How does a small helical protein grip a site where β-strands run into loops, and greasy side chains lie among histidines and exposed backbone? Any polar group it buries gives up water and needs a partner in return. The target here is a transthyretin/hydroxyisourate hydrolase domain-containing protein from Pseudomonadota, and the binder is a 72-residue minibinder.

Target sequence: MSNLSVHVVDVANGHVAQGLSIQVVRVNGLDRQAVYSGCIEADGLALGLSQLSIPTSICEVVLEVGCYYQRPGSKLPHLPFLDEVVYRFGLDDPQQHYHLPFAMTPWGFSCFRGGA

Starting binder: HSEEEESREATAIAKMLIDKMDAMAKAGDKDFEKFLKLEIQFFKALPKIKDKEERKLLLEQEFVAEKKFANQ

Co-folded model of the target and the binder:
Amino acid sequence: MSNLSVHVVDVANGHVAQGLSIQVVRVNGLDRQAVYSGCIEADGLALGLSQLSIPTSICEVVLEVGCYYQRPGSKLPHLPFLDEVVYRFGLDDPQQHYHLPFAMTPWGFSCFRGGA
Amino acid sequence: HSEEEESREATAIAKMLIDKMDAMAKAGDKDFEKFLKLEIQFFKALPKIKDKEERKLLLEQEFVAEKKFANQ
Repeated sequence: MSNLSVHVVDVANGHVAQGLSIQVVRVNGLDRQAVYSGCIEADGLALGLSQLSIPTSICEVVLEVGCYYQRPGSKLPHLPFLDEVVYRFGLDDPQQHYHLPFAMTPWGFSCFRGGA
Repeated sequence: HSEEEESREATAIAKMLIDKMDAMAKAGDKDFEKFLKLEIQFFKALPKIKDKEERKLLLEQEFVAEKKFANQ
């Protein structure tokens, strides 16, 4: 069983953030290694992330929020307020599952460690 | 079946799933796989709900349910 799941909701539009690009990065001092790149699917989860088992490390979830909200006719500023959202957390025990539910708008986000 | 009937059915399902999530927190049930299955089912029902403002309200309620589960 994988030890990390990411779920993202687009609150501004009332649905999951399908198509949002995300990365998961392992951080070790100055070294940063992307261990996952993908997008949010129709169920709100990051496709293929369930196939990873991440060892003890400091991790970042990087959400490309600005690009997600760019669309024709958008009333949003040319330079989006949220560009990338970076959520850095400690994955201390790889035997636990870390679920990260994100809720976002163009102007803010919320995340906390879900159950497990 | 009509689009309105499908939307009404999806709304009832979404509300039932939120109630089940709330019940887990109230009972102290920390089974994450069970909670995640409820969450996935909720997000499969949500796009079938026609009214955007109703979807937003249900999303806020689901997020509150997640916070309750995480904080038990």

The structures and changes in binding described here are computed, not measured. Each candidate edits the current lead, the best binder so far, beginning with a design that has no reliable predicted placement on the target.

Q: In the model, do E6R and L36E tighten or loosen the complex?

A: They tighten it greatly, and this candidate becomes the lead. The binder now docks, yet Arg6 in its first helix makes no lasting contact, and Glu36 in its second only grazes target Leu45. The contacts explain little, and neither edit can be credited alone.

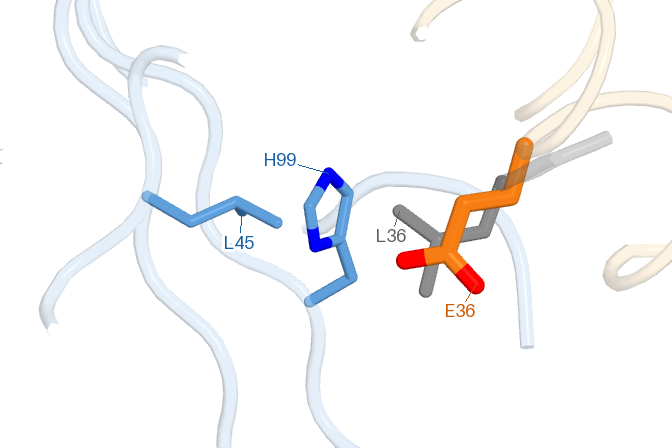
L36E near target Leu45 and His99, with the old side chain gray, the new one orange and target residues blue. These views use one predicted model apiece and draw its polar contacts as dashes; some don't hold up in repeat predictions, and the text doesn't count them.

Q: What does I40K do to the predicted strength of the complex?

A: It strengthens it greatly and is carried forward. Neither side chain at this second-helix position steadily touches the target. Elsewhere, binder Phe32 leaves target His99, and binder Glu39 loses its hydrogen bond to target His7. Lysine may suit a solvent-exposed spot, but the contacts do not explain the gain.

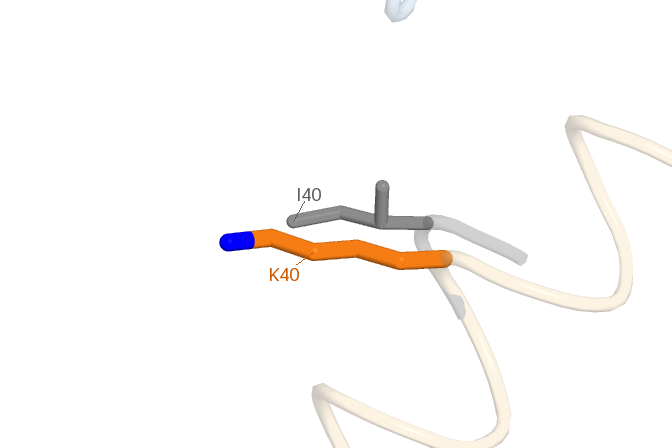
I40K, with no target residue close enough to draw.

Q: What happens to predicted binding with R55T, K56L and E66F?

A: It gets much weaker, and the lead stands. In the lead's third helix, Arg55 hydrogen-bonds to the backbone of target Asn13 and Gly14, and Lys56 rests on target Ala12. Glu66 hydrogen-bonds to target His99 while lying against Pro101 and Phe112. The candidate has no dependable docking, possibly because its replacements cannot reproduce those bonds.

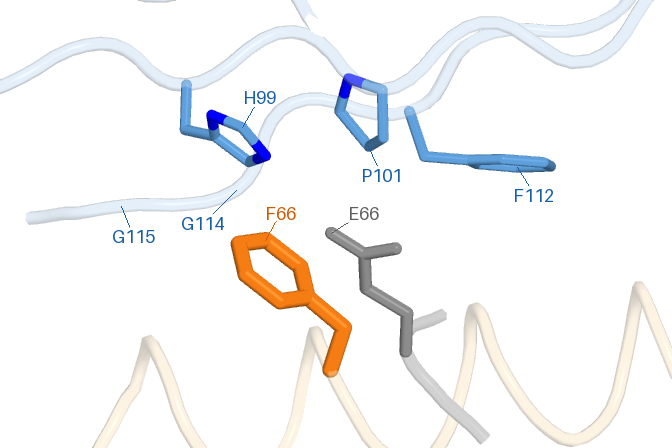
E66F beside target His99, Pro101 and Phe112.

Q: How does E60D look for binding?

A: Very poor: predicted binding deteriorates sharply, so the edit is dropped. Binder Glu60, in the third helix, lies against target Val11; with aspartate, the model cannot place the binder reliably. Aspartate keeps the charge but is a methylene shorter, suggesting that the nonpolar stem matters. It also favors helices less.

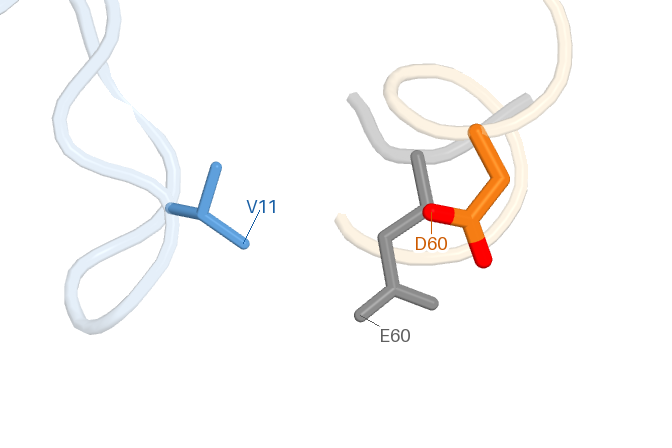
E60D next to target Val11.

Q: Suppose someone swaps in L46F and E66Q. Is that an upgrade for binding?

A: No, it is a large predicted downgrade, and the lead stays. Binder Leu46, in the second helix, only brushes target Gly14 and His15, while Glu66 bonds to target His99. Docking becomes uncertain. Phenylalanine may crowd the interface, or neutral glutamine may partner the histidine less well.

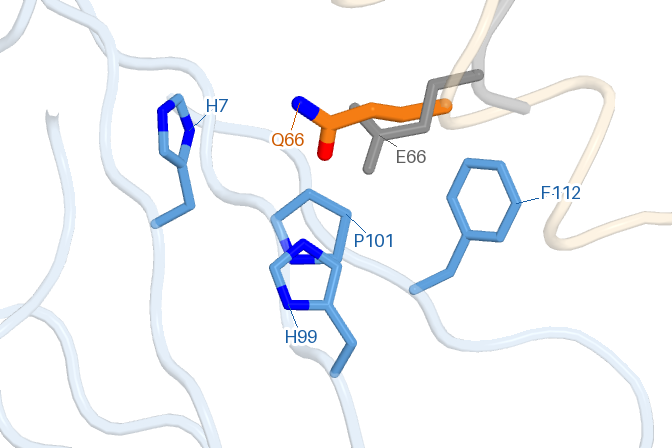
E66Q among target His7, His99, Pro101 and Phe112.

Q: Do F32Q, E66F and K67Y tighten or loosen the modelled complex?

A: They loosen it severely, and none is kept. In the lead, second-helix Phe32 covers target Gly115, while Glu66 and Lys67 both lean on target Phe112. No convincing arrangement survives. Extra aromatic rings might seem natural beside a phenylalanine, but they may not fit, and Gln32 also sacrifices a nonpolar surface.

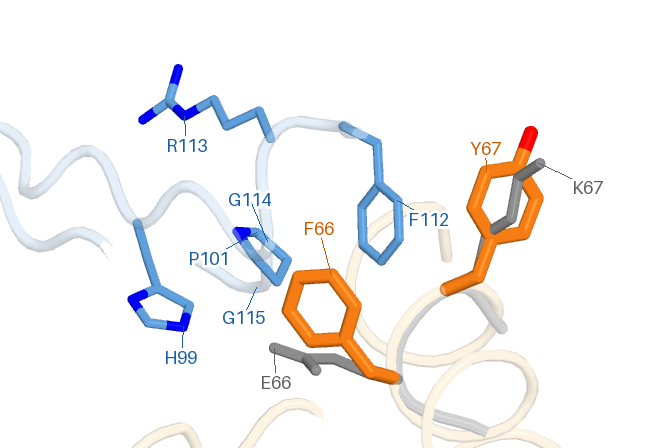
E66F and K67Y, overlaid on the earlier design's pose, near target Pro101 and Phe112.

Q: What do L46G and K52P do to the computed strength of the complex?

A: They weaken it greatly, leaving the lead in place. The binder still docks, and its Lys56 even gains a hydrogen bond to target Ala12's backbone. But Gly46 loses leucine's light touch on target Gly14 and His15, and third-helix Pro52 loses lysine's contact with target Asn13. Glycine and proline may also unsettle the helices.

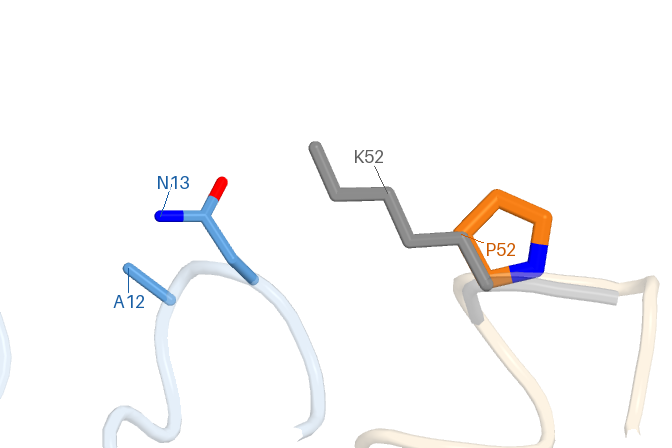
K52P by target Ala12 and Asn13.

Q: What happens to predicted binding if we go with E39L, F69L and A70Y?

A: It falls steeply, and the lead is unchanged. Binder Glu39 only skims target His99, but near the third helix's end, Phe69 meets target Gly115 and Ala70 sits against target Phe112 and Gly114. The edited binder finds no clear position. Tyrosine may overfill alanine's space, or leucine may cover the glycine less well.

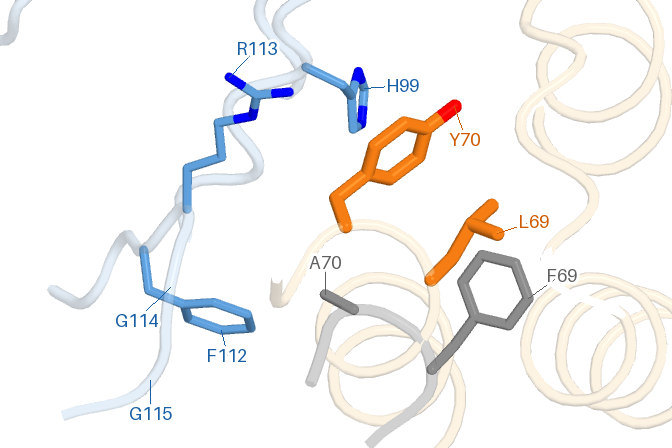
A70Y and F69L along target Phe112, Gly114 and Gly115.

Q: How do E60I and V64A look for binding?

A: Promising: predicted binding improves, and this candidate takes the lead. Ile60 touches target Val11 as glutamate does, plausibly offering it a better nonpolar partner without a charge. Nearby binder position 64 makes no steady contact as valine or alanine, though alanine may stabilize the helix and share the credit.

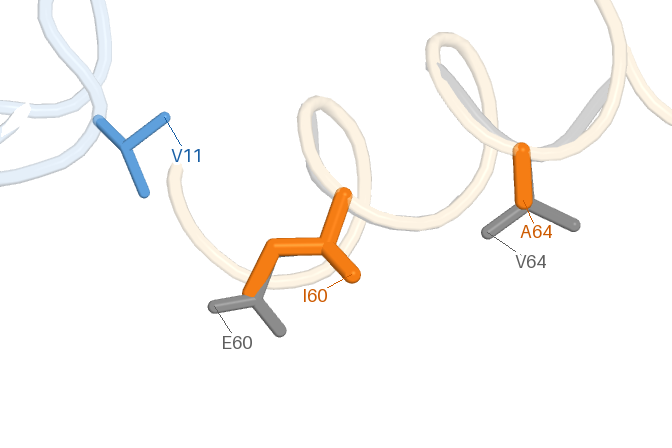
E60I and V64A, with target Val11.

Q: Would swapping in F32D and F63K be an upgrade for binding?

A: No, the model sees a major downgrade, and both are discarded. In the lead, Phe32 lies on target Gly115 and Ala116, and third-helix Phe63 nestles among target Pro101, Phe102, Ala103, Ser110 and Phe112. Reliable docking disappears. Burying lysine's charge in that largely nonpolar patch is a likely cause, though Asp32 may contribute.

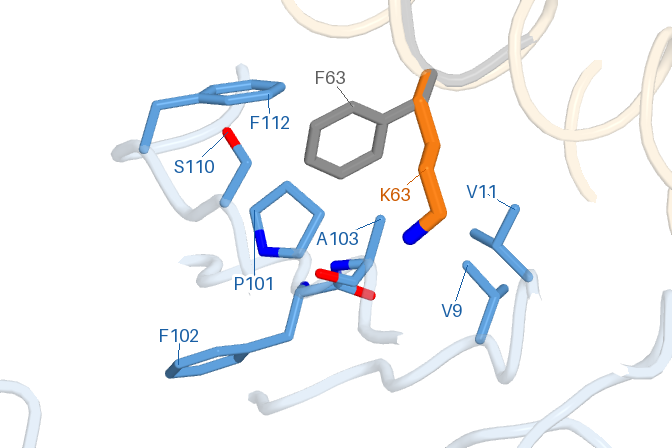
F63K, overlaid on the earlier design's pose, amid target Pro101, Phe102, Ala103, Ser110 and Phe112.

Q: In the model, does L59K tighten or loosen the complex?

A: It loosens it drastically, so leucine stays. Binder Leu59, in the third helix, fits against target Val9, Gly14 and His15. Lysine alone is enough to leave the placement unresolved, probably because its charged tip must shed water without finding a compensating partner.

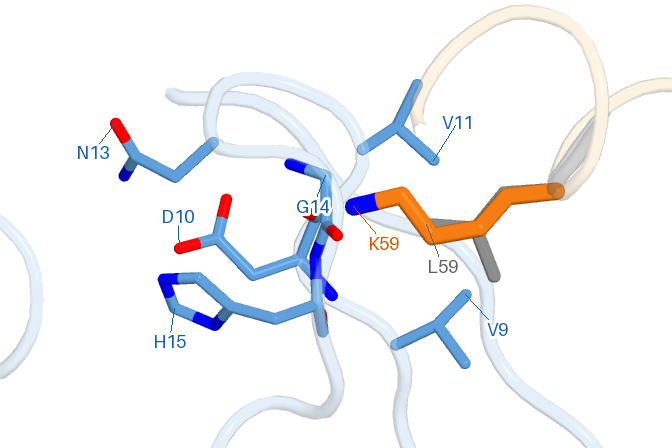
L59K, overlaid on the earlier design's pose, near target Val9, Gly14 and His15.

Q: What do R55A and K56G do to the predicted strength of the complex?

A: They weaken it greatly and are set aside. The current lead's Arg55 bonds to the backbone of target Asn13 and Gly14, and its Lys56 to that of target Ala12. Alanine and glycine have no side-chain donors, which may explain why the binder no longer settles on the target.

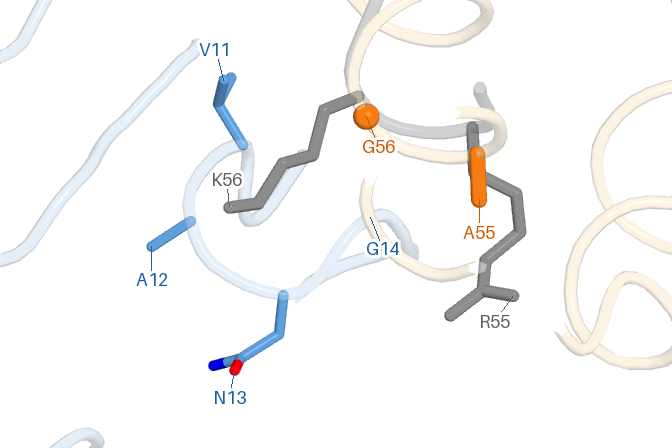
K56G and R55A beside target Ala12, Asn13 and Gly14.

Q: What happens to modelled binding with F43K and K52R?

A: It becomes far weaker, and the lead holds. Second-helix Phe43 presses on target His7, Val9 and Val16, while binder Lys52 touches target Asn13. The candidate lacks a trustworthy fit. Arginine preserves lysine's charge, so replacing the ring against two valines is the likelier culprit, though that edit is not tested alone.

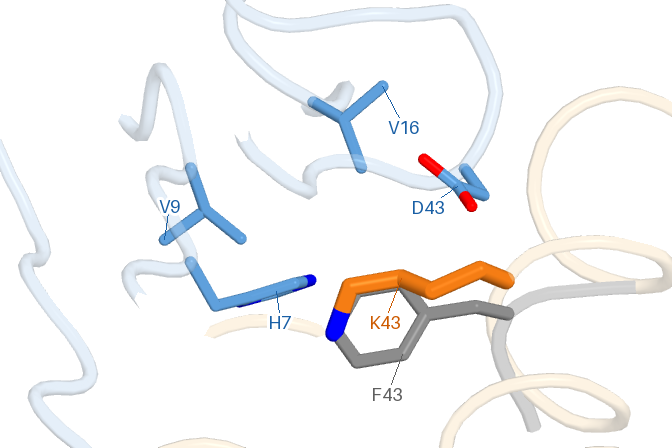
F43K near the target's His7, Val9, Val16 and Asp43.

Q: How do R55S and L59H look for binding?

A: Poor: computed binding deteriorates badly, and neither is retained. The lead's Arg55 and Leu59 both meet target Gly14, and without them the docking is indeterminate. Serine is probably too short for arginine's backbone bonds, and histidine may be too polar against target Val9.

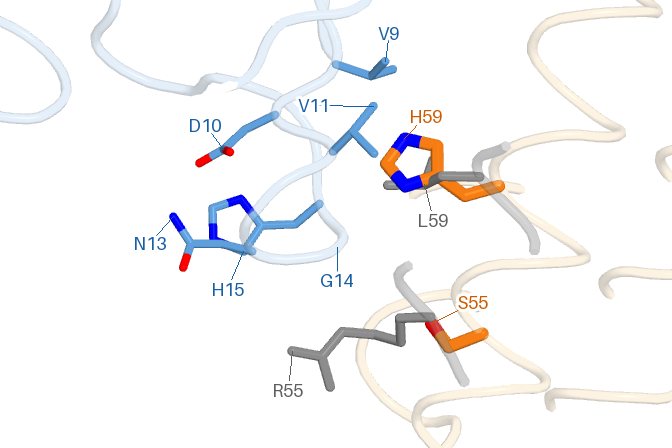
L59H and R55S by target Val9, Asn13, Gly14 and His15.

Q: Suppose someone swaps in F32V, E54I and N71Q. Is that an upgrade?

A: Yes, a predicted upgrade, making this the lead. Val32 only grazes target Gly115 and Ala116, where phenylalanine makes fuller contact. Third-helix positions 54 and 71 have no steady target contact before or after. The contacts leave the gain unexplained, but the ring at binder position 32 appears dispensable.

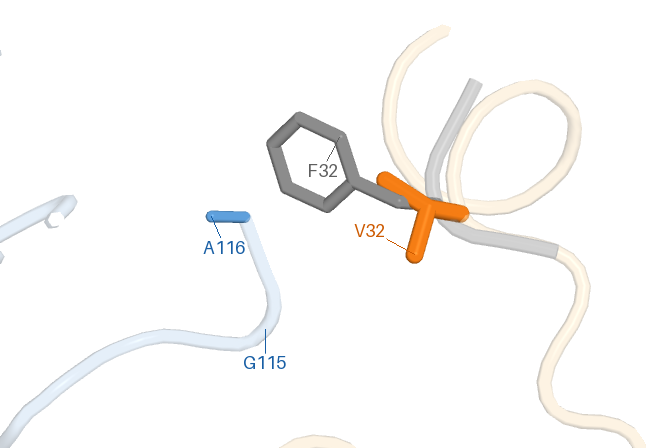
F32V next to target Gly115 and Ala116.

Q: Do I60T and A70K tighten or loosen the predicted complex?

A: They loosen it greatly, and the lead remains. Binder Ile60 rests on target Val11, and Ala70 on target Phe112 and Gly114; the candidate cannot be placed with confidence. Threonine offers less nonpolar reach, while lysine, like tyrosine, may be too large for position 70.

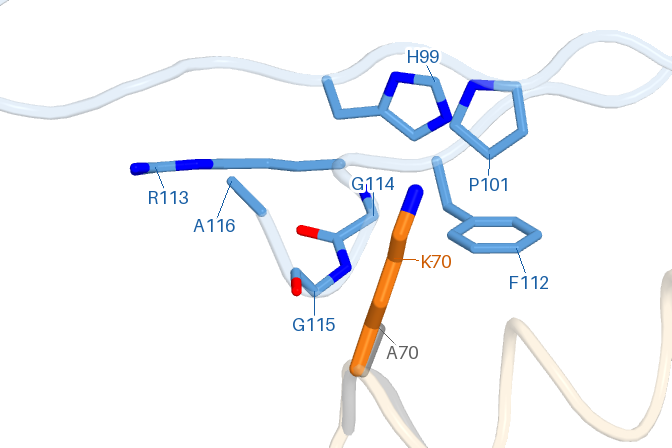
A70K, overlaid on the earlier design's pose, near target Phe112 and Gly114.

The best design overall carries E6R, F32V, L36E, I40K, E54I, E60I, V64A and N71Q. It is predicted to bind far better than the start, with a confidently modelled interface.

Final binder: HSEEERSREATAIAKMLIDKMDAMAKAGDKDVEKFEKLEKQFFKALPKIKDKEIRKLLLIQEFAAEKKFAQQ

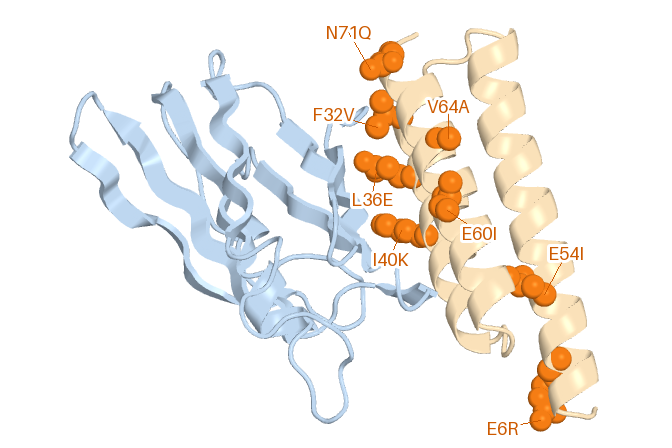
The whole final complex, with the target pale blue, the binder pale orange and side chains that differ from the start as orange spheres.

The predictions favor a nonpolar center: binder Phe43 and Leu59 around target Val9, and Phe63 against the patch containing target Pro101 and Phe112. Binder position 60 seems to need nonpolar reach toward target Val11, supplied by isoleucine or glutamate's stem.

At one edge, they favor long, positively charged side chains, with binder Lys52, Arg55 and Lys56 along target Ala12 to Gly14 and arginine bonding to the backbone. At the other, binder Glu66, Lys67, Phe69 and a small Ala70 cover the target's Phe112 to Gly115 loop. Glu66 stays in contact even though the final model lacks its bond to target His99.

The predictions argue most directly against lysine at binder position 59 and aspartate at 60. Combined edits also caution against charges at 43 or 63, short side chains at 55, bulk at 70, and helix breakers at 46 and 52. Positions that hardly touch the target deserve attention too, since several predicted gains arise there.